# Shaping a minibinder for ribonuclease VapC

An arginine, set between two others on the same helix, marks this site on ribonuclease VapC from Pseudomonadota. Each arginine offers a positively charged tip and a long, partly nonpolar stem. Here an 88-residue minibinder is altered one residue at a time against this surface. All structures and binding outcomes are computed predictions, and none comes from an experiment.

Target sequence: MILYLDTSALLKLYLAEADSRRVRRLATGASAIFTHLITYAEMRAALAQALRMRRLSEGDYASQVRAFENDWLSLEIIALDESLLRRAGEHAERFGLRGYDSVHLAAAEWLVRSAGNPALVRFVAFDGALVTAAAAIGLPGAERR

Starting binder: SRAEELHAEIMDILSERAGFNVELTKRIRKAVGEGGKVTEEDIEELKEIKREVLRDYAPFLSKEELEEVERLFDELIEAMKELKAEQQ

Computed backbone of the complex, before any changes:
Amino acid sequence: MILYLDTSALLKLYLAEADSRRVRRLATGASAIFTHLITYAEMRAALAQALRMRRLSEGDYASQVRAFENDWLSLEIIALDESLLRRAGEHAERFGLRGYDSVHLAAAEWLVRSAGNPALVRFVAFDGALVTAAAAIGLPGAERR
Amino acid sequence: SRAEELHAEIMDILSERAGFNVELTKRIRKAVGEGGKVTEEDIEELKEIKREVLRDYAPFLSKEELEEVERLFDELIEAMKELKAEQQ
Repeated sequence: MILYLDTSALLKLYLAEADSRRVRRLATGASAIFTHLITYAEMRAALAQALRMRRLSEGDYASQVRAFENDWLSLEIIALDESLLRRAGEHAERFGLRGYDSVHLAAAEWLVRSAGNPALVRFVAFDGALVTAAAAIGLPGAERR
Repeated sequence: SRAEELHAEIMDILSERAGFNVELTKRIRKAVGEGGKVTEEDIEELKEIKREVLRDYAPFLSKEELEEVERLFDELIEAMKELKAEQQ
């Protein structure tokens, strides 16, 4: 199993949220975990916001940032690429997605097309519009409820 | 499988307190043999992982959580010994 995690899915590995156990179990079973380069900034912003909102203590914040930073070295990072971003623009237009959601969709689409066995790729996201768009373009492993 | 469930339970306890650890999960997956032959080296690697985890996660876990992680590792190691014996 190969996973693509958008920021909302990846965040669940470091913050206790609904579905955190399920995402953790998927990640534990995965042979590779992919995300996009923009995910780094999104993750750091989300962790900082969790501290600001007092969802994390200062000590827990430092620990989760460290865990994320260490894991970043082992994630498979899809690079920033202009043709991928232009594809994201098409997705944003077609599905009404926010910019960074459209980048995740384009990155996951690229991963599926590049995989030797596309059926082994699973796209994991939690935004309703993004999940609907992923299903509309036929990405395997759509989020199950 | 029993080994996959025990691995997942271990990661649940560790990650709830200290966040996820991609390299640790990869080490455990490799040592449980992922559909291949279980070797004595794999079992020894799991024992080493257990020692490292109990040492490194002690600052993050309660006494009860550490005891449960230890128990889960012991069950995992025993499950792998049983699987190795079945392969002979």

In the starting model, the binder's first helix lies along the target's Arg24, Arg25 and Thr28. A binder loop brings Phe20 to the target's Leu13 and Tyr14, and the second helix meets the target's residues 28 to 31, Asp71 and Ser74.

Each round compares one change to the binder with the reference, the best design so far. A change is carried forward only if it ranks higher.

## Round 1: Ala8Asp

Ala8Asp leaves the prediction essentially level. On the binder's first helix, aspartate rests against the target's Arg25 as alanine does. Despite their opposite charges, they form no salt bridge, and binder Glu5 loses its own bridge to that arginine. The starting design remains the reference.

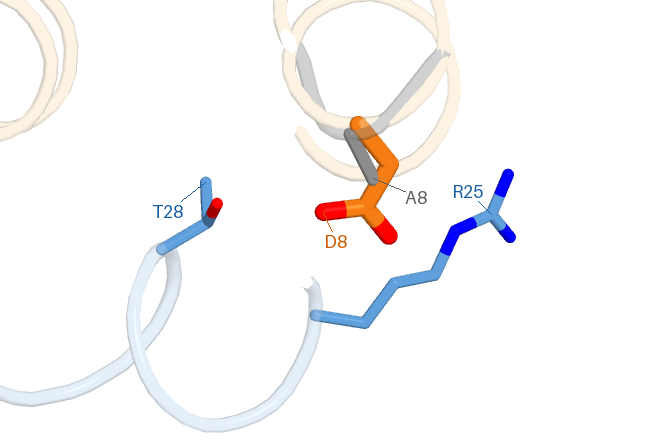
Ala8Asp near the target's Arg25 and Thr28, with the old side chain gray, the new one orange and target residues blue. These views use one predicted model apiece and draw its polar contacts as dashes; the discussion ignores those that don't recur across predictions.

## Round 2: Phe20Leu

With Phe20Leu, the design falls far behind in the prediction. The loop phenylalanine lies against the target's Leu13, Tyr14, Arg24 and Ala27, and its backbone hydrogen-bonds to that of Leu13. The leucine variant has no reliable modelled placement, so its contacts cannot be read. The broad ring may supply a fit that a smaller hydrophobic group cannot.

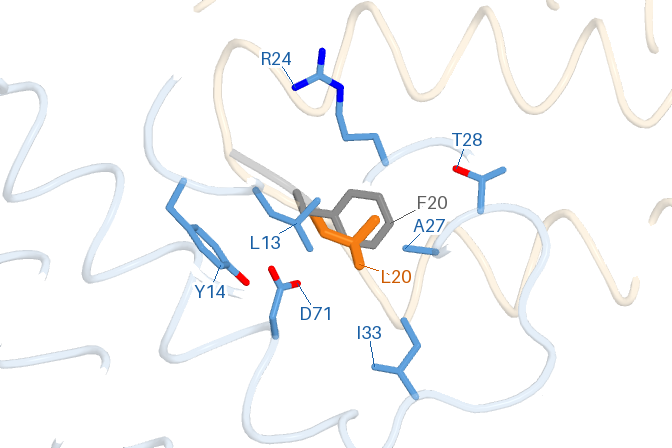
Phe20Leu with the target's Leu13, Tyr14, Arg24 and Ala27.

## Round 3: Thr25Asn

Thr25Asn comes out ahead in the prediction. Threonine, on the binder's second helix, hydrogen-bonds to the backbone of the target's Thr28. Asparagine bonds to the backbones of both Ala27 and Thr28 and also nestles against Thr28. Its amide probably suits the backbone groups available where this target helix ends. Although binder Glu5 loses its bridge to the target's Arg25, this design becomes the reference.

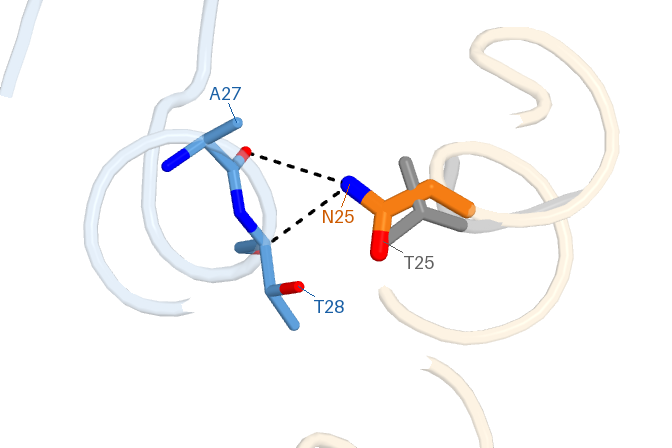
Thr25Asn beside the target's Ala27 and Thr28.

## Round 4: Glu5Ser

Glu5Ser is expected to make little difference. In the current reference, this glutamate near the start of the first helix has no lasting contact with the target, and serine makes none either. There seems to be little here to lose, and Glu5 stays.

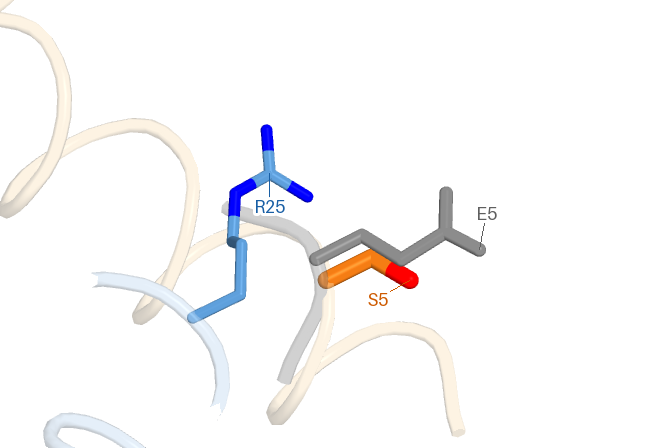
Glu5Ser and the target's Arg25.

## Round 5: Asn25Arg

The prediction ranks Asn25Arg much lower. Arginine still touches the target's Thr28, but trades the backbone hydrogen bonds at Ala27 and Thr28 for one at Ala30. Binder Glu5 regains its bridge to the target's Arg25 without rescuing the design. The long side chain appears to overshoot the groups that asparagine reaches.

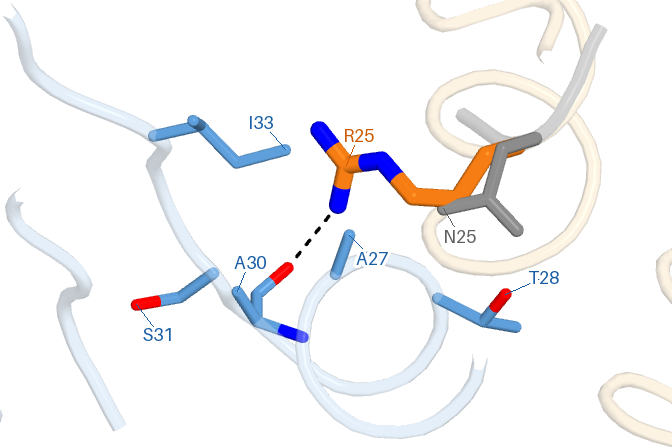
Asn25Arg with the target's Ala27, Thr28 and Ala30.

## Round 6: Asp12Glu

Asp12Glu neither helps nor hurts appreciably in the prediction. From the first helix, aspartate forms salt bridges with the target's Arg21 and Arg24, while the longer glutamate keeps only Arg24. Preserving a negative charge beside Arg24 may be enough. The reference keeps aspartate.

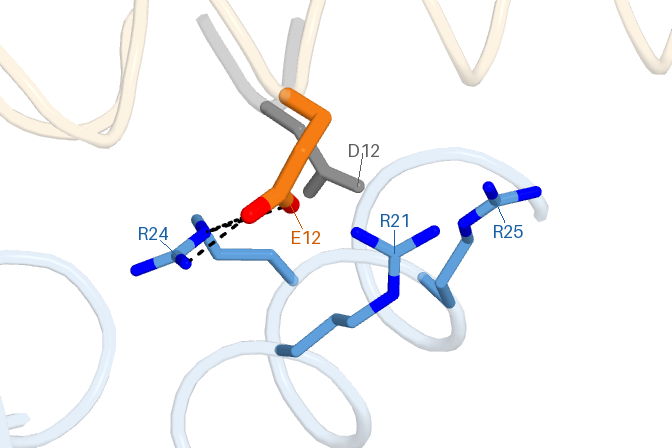
Asp12Glu facing the target's Arg21, Arg24 and Arg25.

## Round 7: Phe20Asp

Phe20Asp is expected to hurt badly. The reference's ring sits against the target's Leu13, Tyr14 and Ala27, whereas the aspartate variant cannot be positioned with any certainty. A small, charged group that favors water is probably a poor substitute on this largely nonpolar patch.

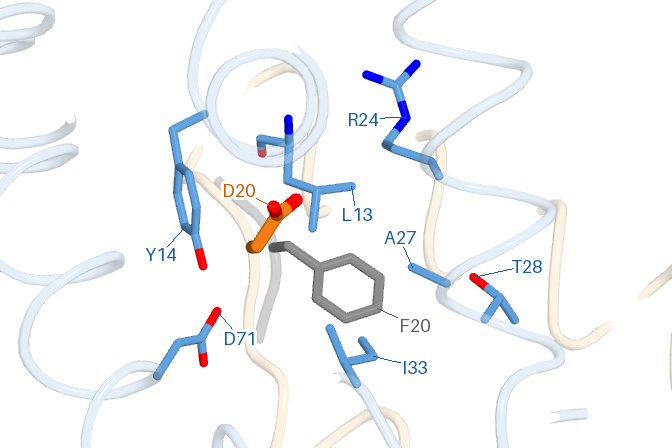
Phe20Asp, laid onto the earlier design's pose, with the target's Leu13, Tyr14 and Ala27.

## Round 8: Phe20Leu

Phe20Leu, now in a binder carrying Asn25, ranks far lower in the prediction. Leucine touches the target's Leu13 but misses Tyr14 and Ala27, and the backbone hydrogen bond to Leu13 disappears. Binder Asn25 also loses its bond to the target's Ala27, suggesting that the ring helps hold nearby parts of the interface in place.

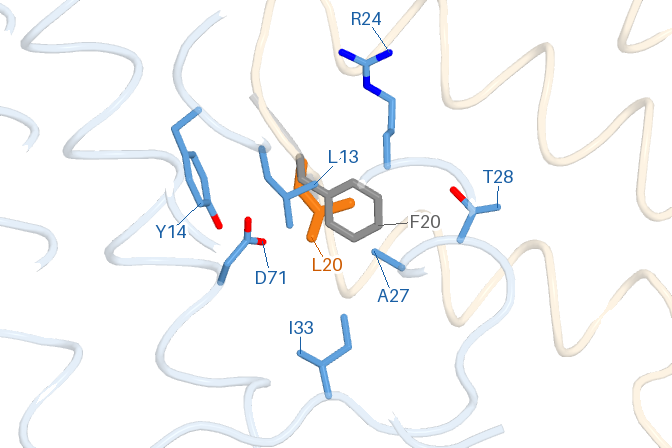
Phe20Leu among the target's Leu13, Tyr14, Ala27 and Thr28.

## Round 9: Ala8Phe

Ala8Phe puts the design far ahead in the prediction. Where alanine reaches only the target's Arg25, phenylalanine spreads across Arg21, Arg24, Arg25 and Thr28. A flat aromatic ring can lie on arginine stems and interact favorably with their charged tips, which plausibly explains the gain.

Binder Glu5 also recovers its bridge to the target's Arg25, and binder Glu16 settles against Arg24. The design with Phe8 and Asn25 becomes the reference.

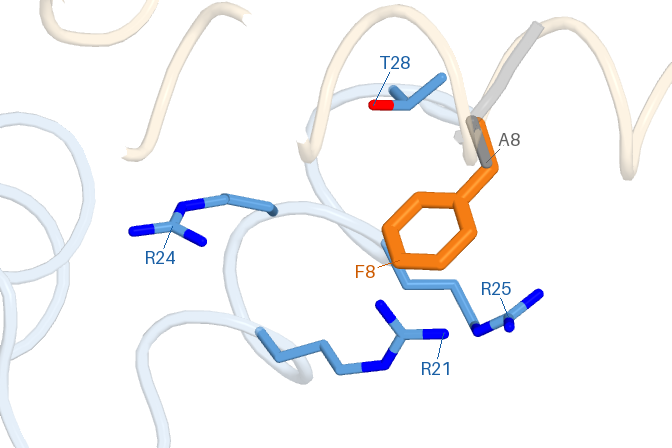
Ala8Phe with the target's Arg21, Arg24, Arg25 and Thr28.

## Round 10: Phe20Leu

Made alongside Phe8, Phe20Leu comes out far behind in the prediction. Leucine reaches the target's Leu13 and Ala27, but the Tyr14 contact and the backbone bond to Leu13 are gone. Binder Glu16 also lets go of the target's Arg24. A ring on the first helix evidently does not make up for losing the one in the loop.

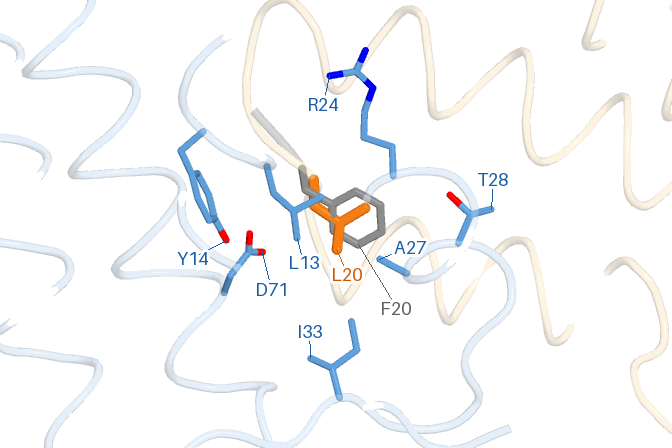
Phe20Leu near the target's Leu13, Tyr14, Arg24 and Ala27.

## Round 11: Glu5Thr

Glu5Thr holds roughly even in the prediction. This time the glutamate does have a salt bridge to the target's Arg25, and threonine gives it up without finding another partner. A bridge that comes and goes between designs probably contributes little. The reference is unchanged.

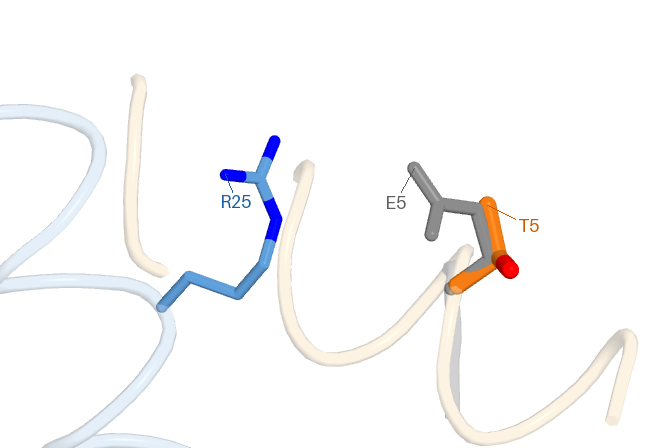
Glu5Thr beside the target's Arg25.

## Round 12: Arg29Pro

Arg29Pro is expected to hurt. On the second helix, arginine hydrogen-bonds to the backbone of the target's Ala30 and leans on Ser31. Proline makes no persistent contact with the target. Binder Phe20 also loses the target's Tyr14, and binder Glu23 loses Ser74. Proline lacks a backbone NH for helical hydrogen bonding, so it may disturb the helix as well as shorten the reach.

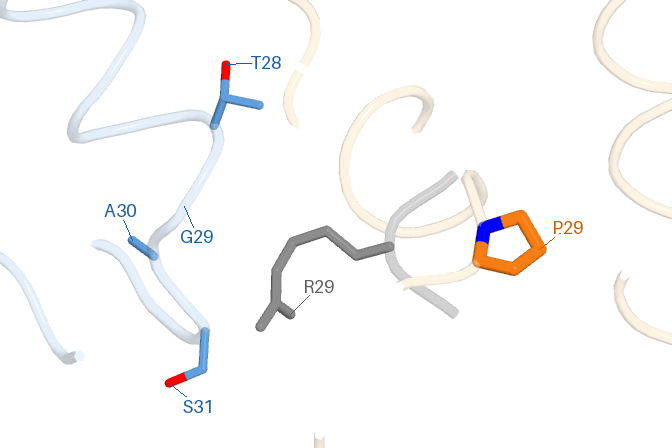
Arg29Pro next to the target's Gly29, Ala30 and Ser31.

## Round 13: Arg29Tyr

The prediction ranks Arg29Tyr lower. Tyrosine covers the target's Gly29, Ala30 and Ser31 but lacks arginine's hydrogen bond. Farther away, binder Glu16 parts from the target's Arg24, and binder Phe20 from Tyr14. Accommodating a rigid ring here may shift the binder at the expense of other contacts.

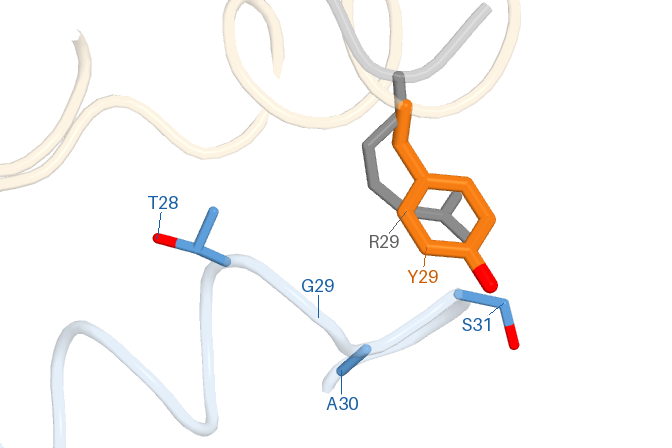
Arg29Tyr with the target's Gly29, Ala30 and Ser31.

## Round 14: Phe8Ile

Phe8Ile drops far behind in the prediction. Isoleucine retains the target's Arg25 and Thr28 but not Arg21 or Arg24. Binder Glu9 loses its bridge to the target's Arg21, and binder Glu16 fits less snugly against Arg24. Hydrophobicity alone seems insufficient, as the compact, branched side chain cannot span the arginines.

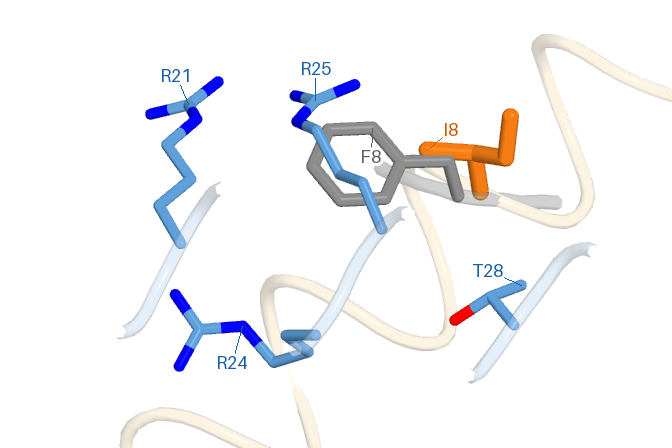
Phe8Ile against the target's Arg21, Arg24, Arg25 and Thr28.

## Round 15: Glu23Thr

A large setback is predicted for Glu23Thr. Glutamate, early in the second helix, touches and hydrogen-bonds to the target's Ser74. Threonine bonds to Asn70, Asp71 and Ser74, which looks attractive locally.

However, binder Phe8 leaves the target's Arg21 and Arg24 and picks up Gly29, while binder Glu5 loses its bridge. Binder Asp12 gains a bridge to the target's Arg25, and binder Phe20 meets Arg24. The binder appears to shift, and displacing Phe8 may cost more than the new contacts return.

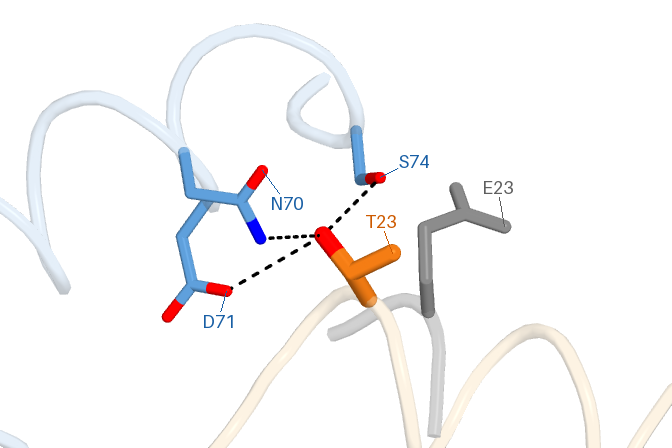
Glu23Thr with the target's Asn70, Asp71 and Ser74.

## Round 16: Arg29Phe

Arg29Phe comes out behind in the prediction. Like tyrosine, phenylalanine lies along the target's Gly29, Ala30 and Ser31 without the hydrogen bond. Binder Phe20 again loses the target's Tyr14, binder Glu16 loosens against Arg24, and binder Glu9 loses its bridge to Arg21. The shared result points to the ring rather than tyrosine's hydroxyl.

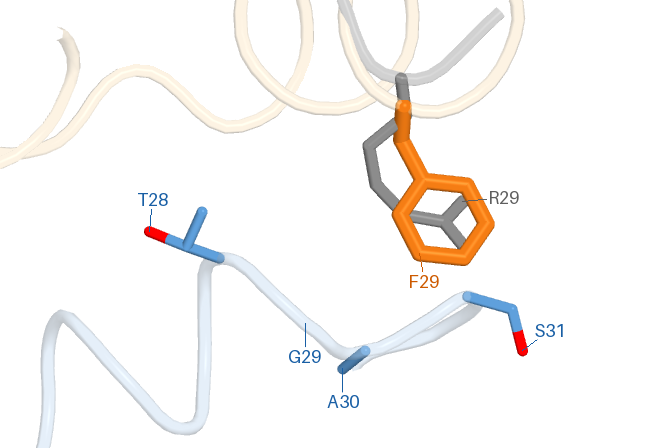
Arg29Phe beside the target's Gly29, Ala30 and Ser31.

## Round 17: Arg29Met

Arg29Met ranks on a par with the reference in the prediction. Methionine touches the target's Gly29 and Ala30, giving up the hydrogen bond and the Ser31 contact, while the rest of the interface holds. This suggests that a long, flexible chain matters more here than charge or hydrogen bonding. Arg29 stays.

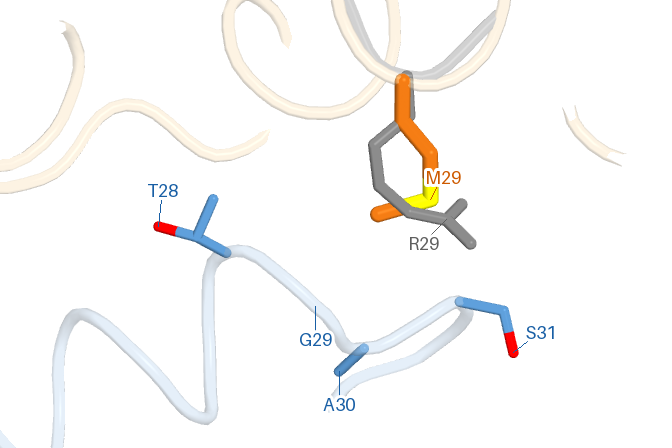
Arg29Met near the target's Gly29, Ala30 and Ser31.

## Round 18: Phe8Asp

Phe8Asp is expected to hurt severely. Aspartate forms a salt bridge with the target's Arg25 but abandons Arg21, Arg24 and Thr28. Binder Asp12 also gains a bridge to Arg25, while binder Glu5 and Glu9 lose theirs. Charge pairing apparently cannot replace the ring's broad coverage. The same residue that matches alanine in round 1 falls well short of phenylalanine.

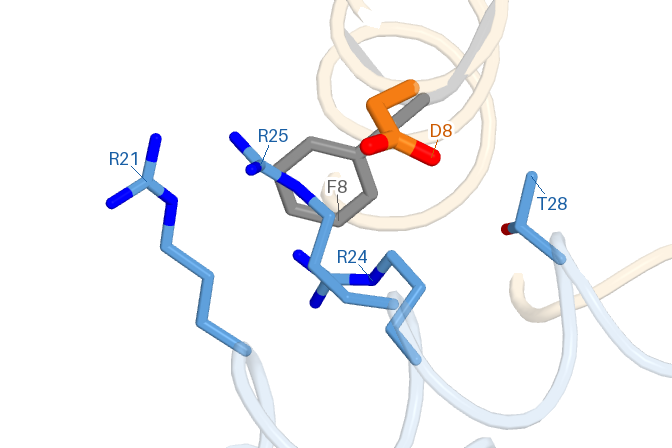
Phe8Asp with the target's Arg21, Arg24, Arg25 and Thr28.

## The resulting design

The best design carries Ala8Phe/Thr25Asn. It ranks far higher than the start in the prediction, and its interface is modelled with confidence.

Final binder: SRAEELHFEIMDILSERAGFNVELNKRIRKAVGEGGKVTEEDIEELKEIKREVLRDYAPFLSKEELEEVERLFDELIEAMKELKAEQQ

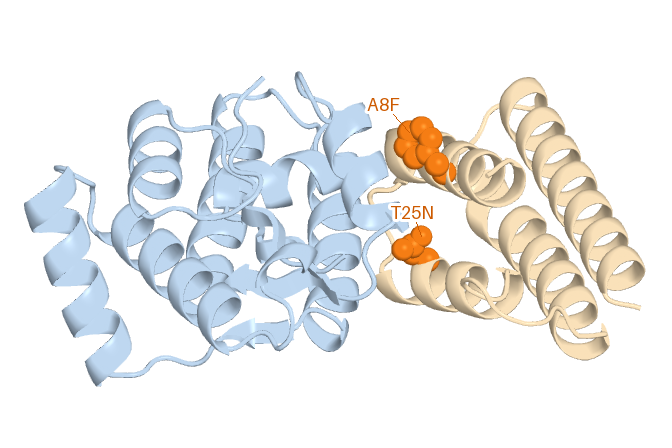
The whole final complex, with the target pale blue, the binder pale orange and the side chains that differ from the start as orange spheres.

## What this target wants

The predictions favor phenylalanine at binder positions 8 and 20. One ring spans the target's arginines and Thr28, and the other lies on Leu13, Tyr14 and Ala27. Every smaller side chain tried at either position ranks far lower, whether nonpolar or acidic.

On the binder's second helix, they favor asparagine at 25, whose short amide meets the backbone of the target's Ala27 and Thr28. Glutamate is preferred at 23, facing the target's Ser74, and a long, flexible arginine or methionine at 29. Around the target's arginines there is more freedom: binder position 12 accepts either acid, and position 5 tolerates serine or threonine.

The predictions argue against arginine at binder position 25, threonine at 23, and proline or an aromatic ring at 29. Above all, they favor keeping both phenylalanines seated, even over changes that offer extra local contacts.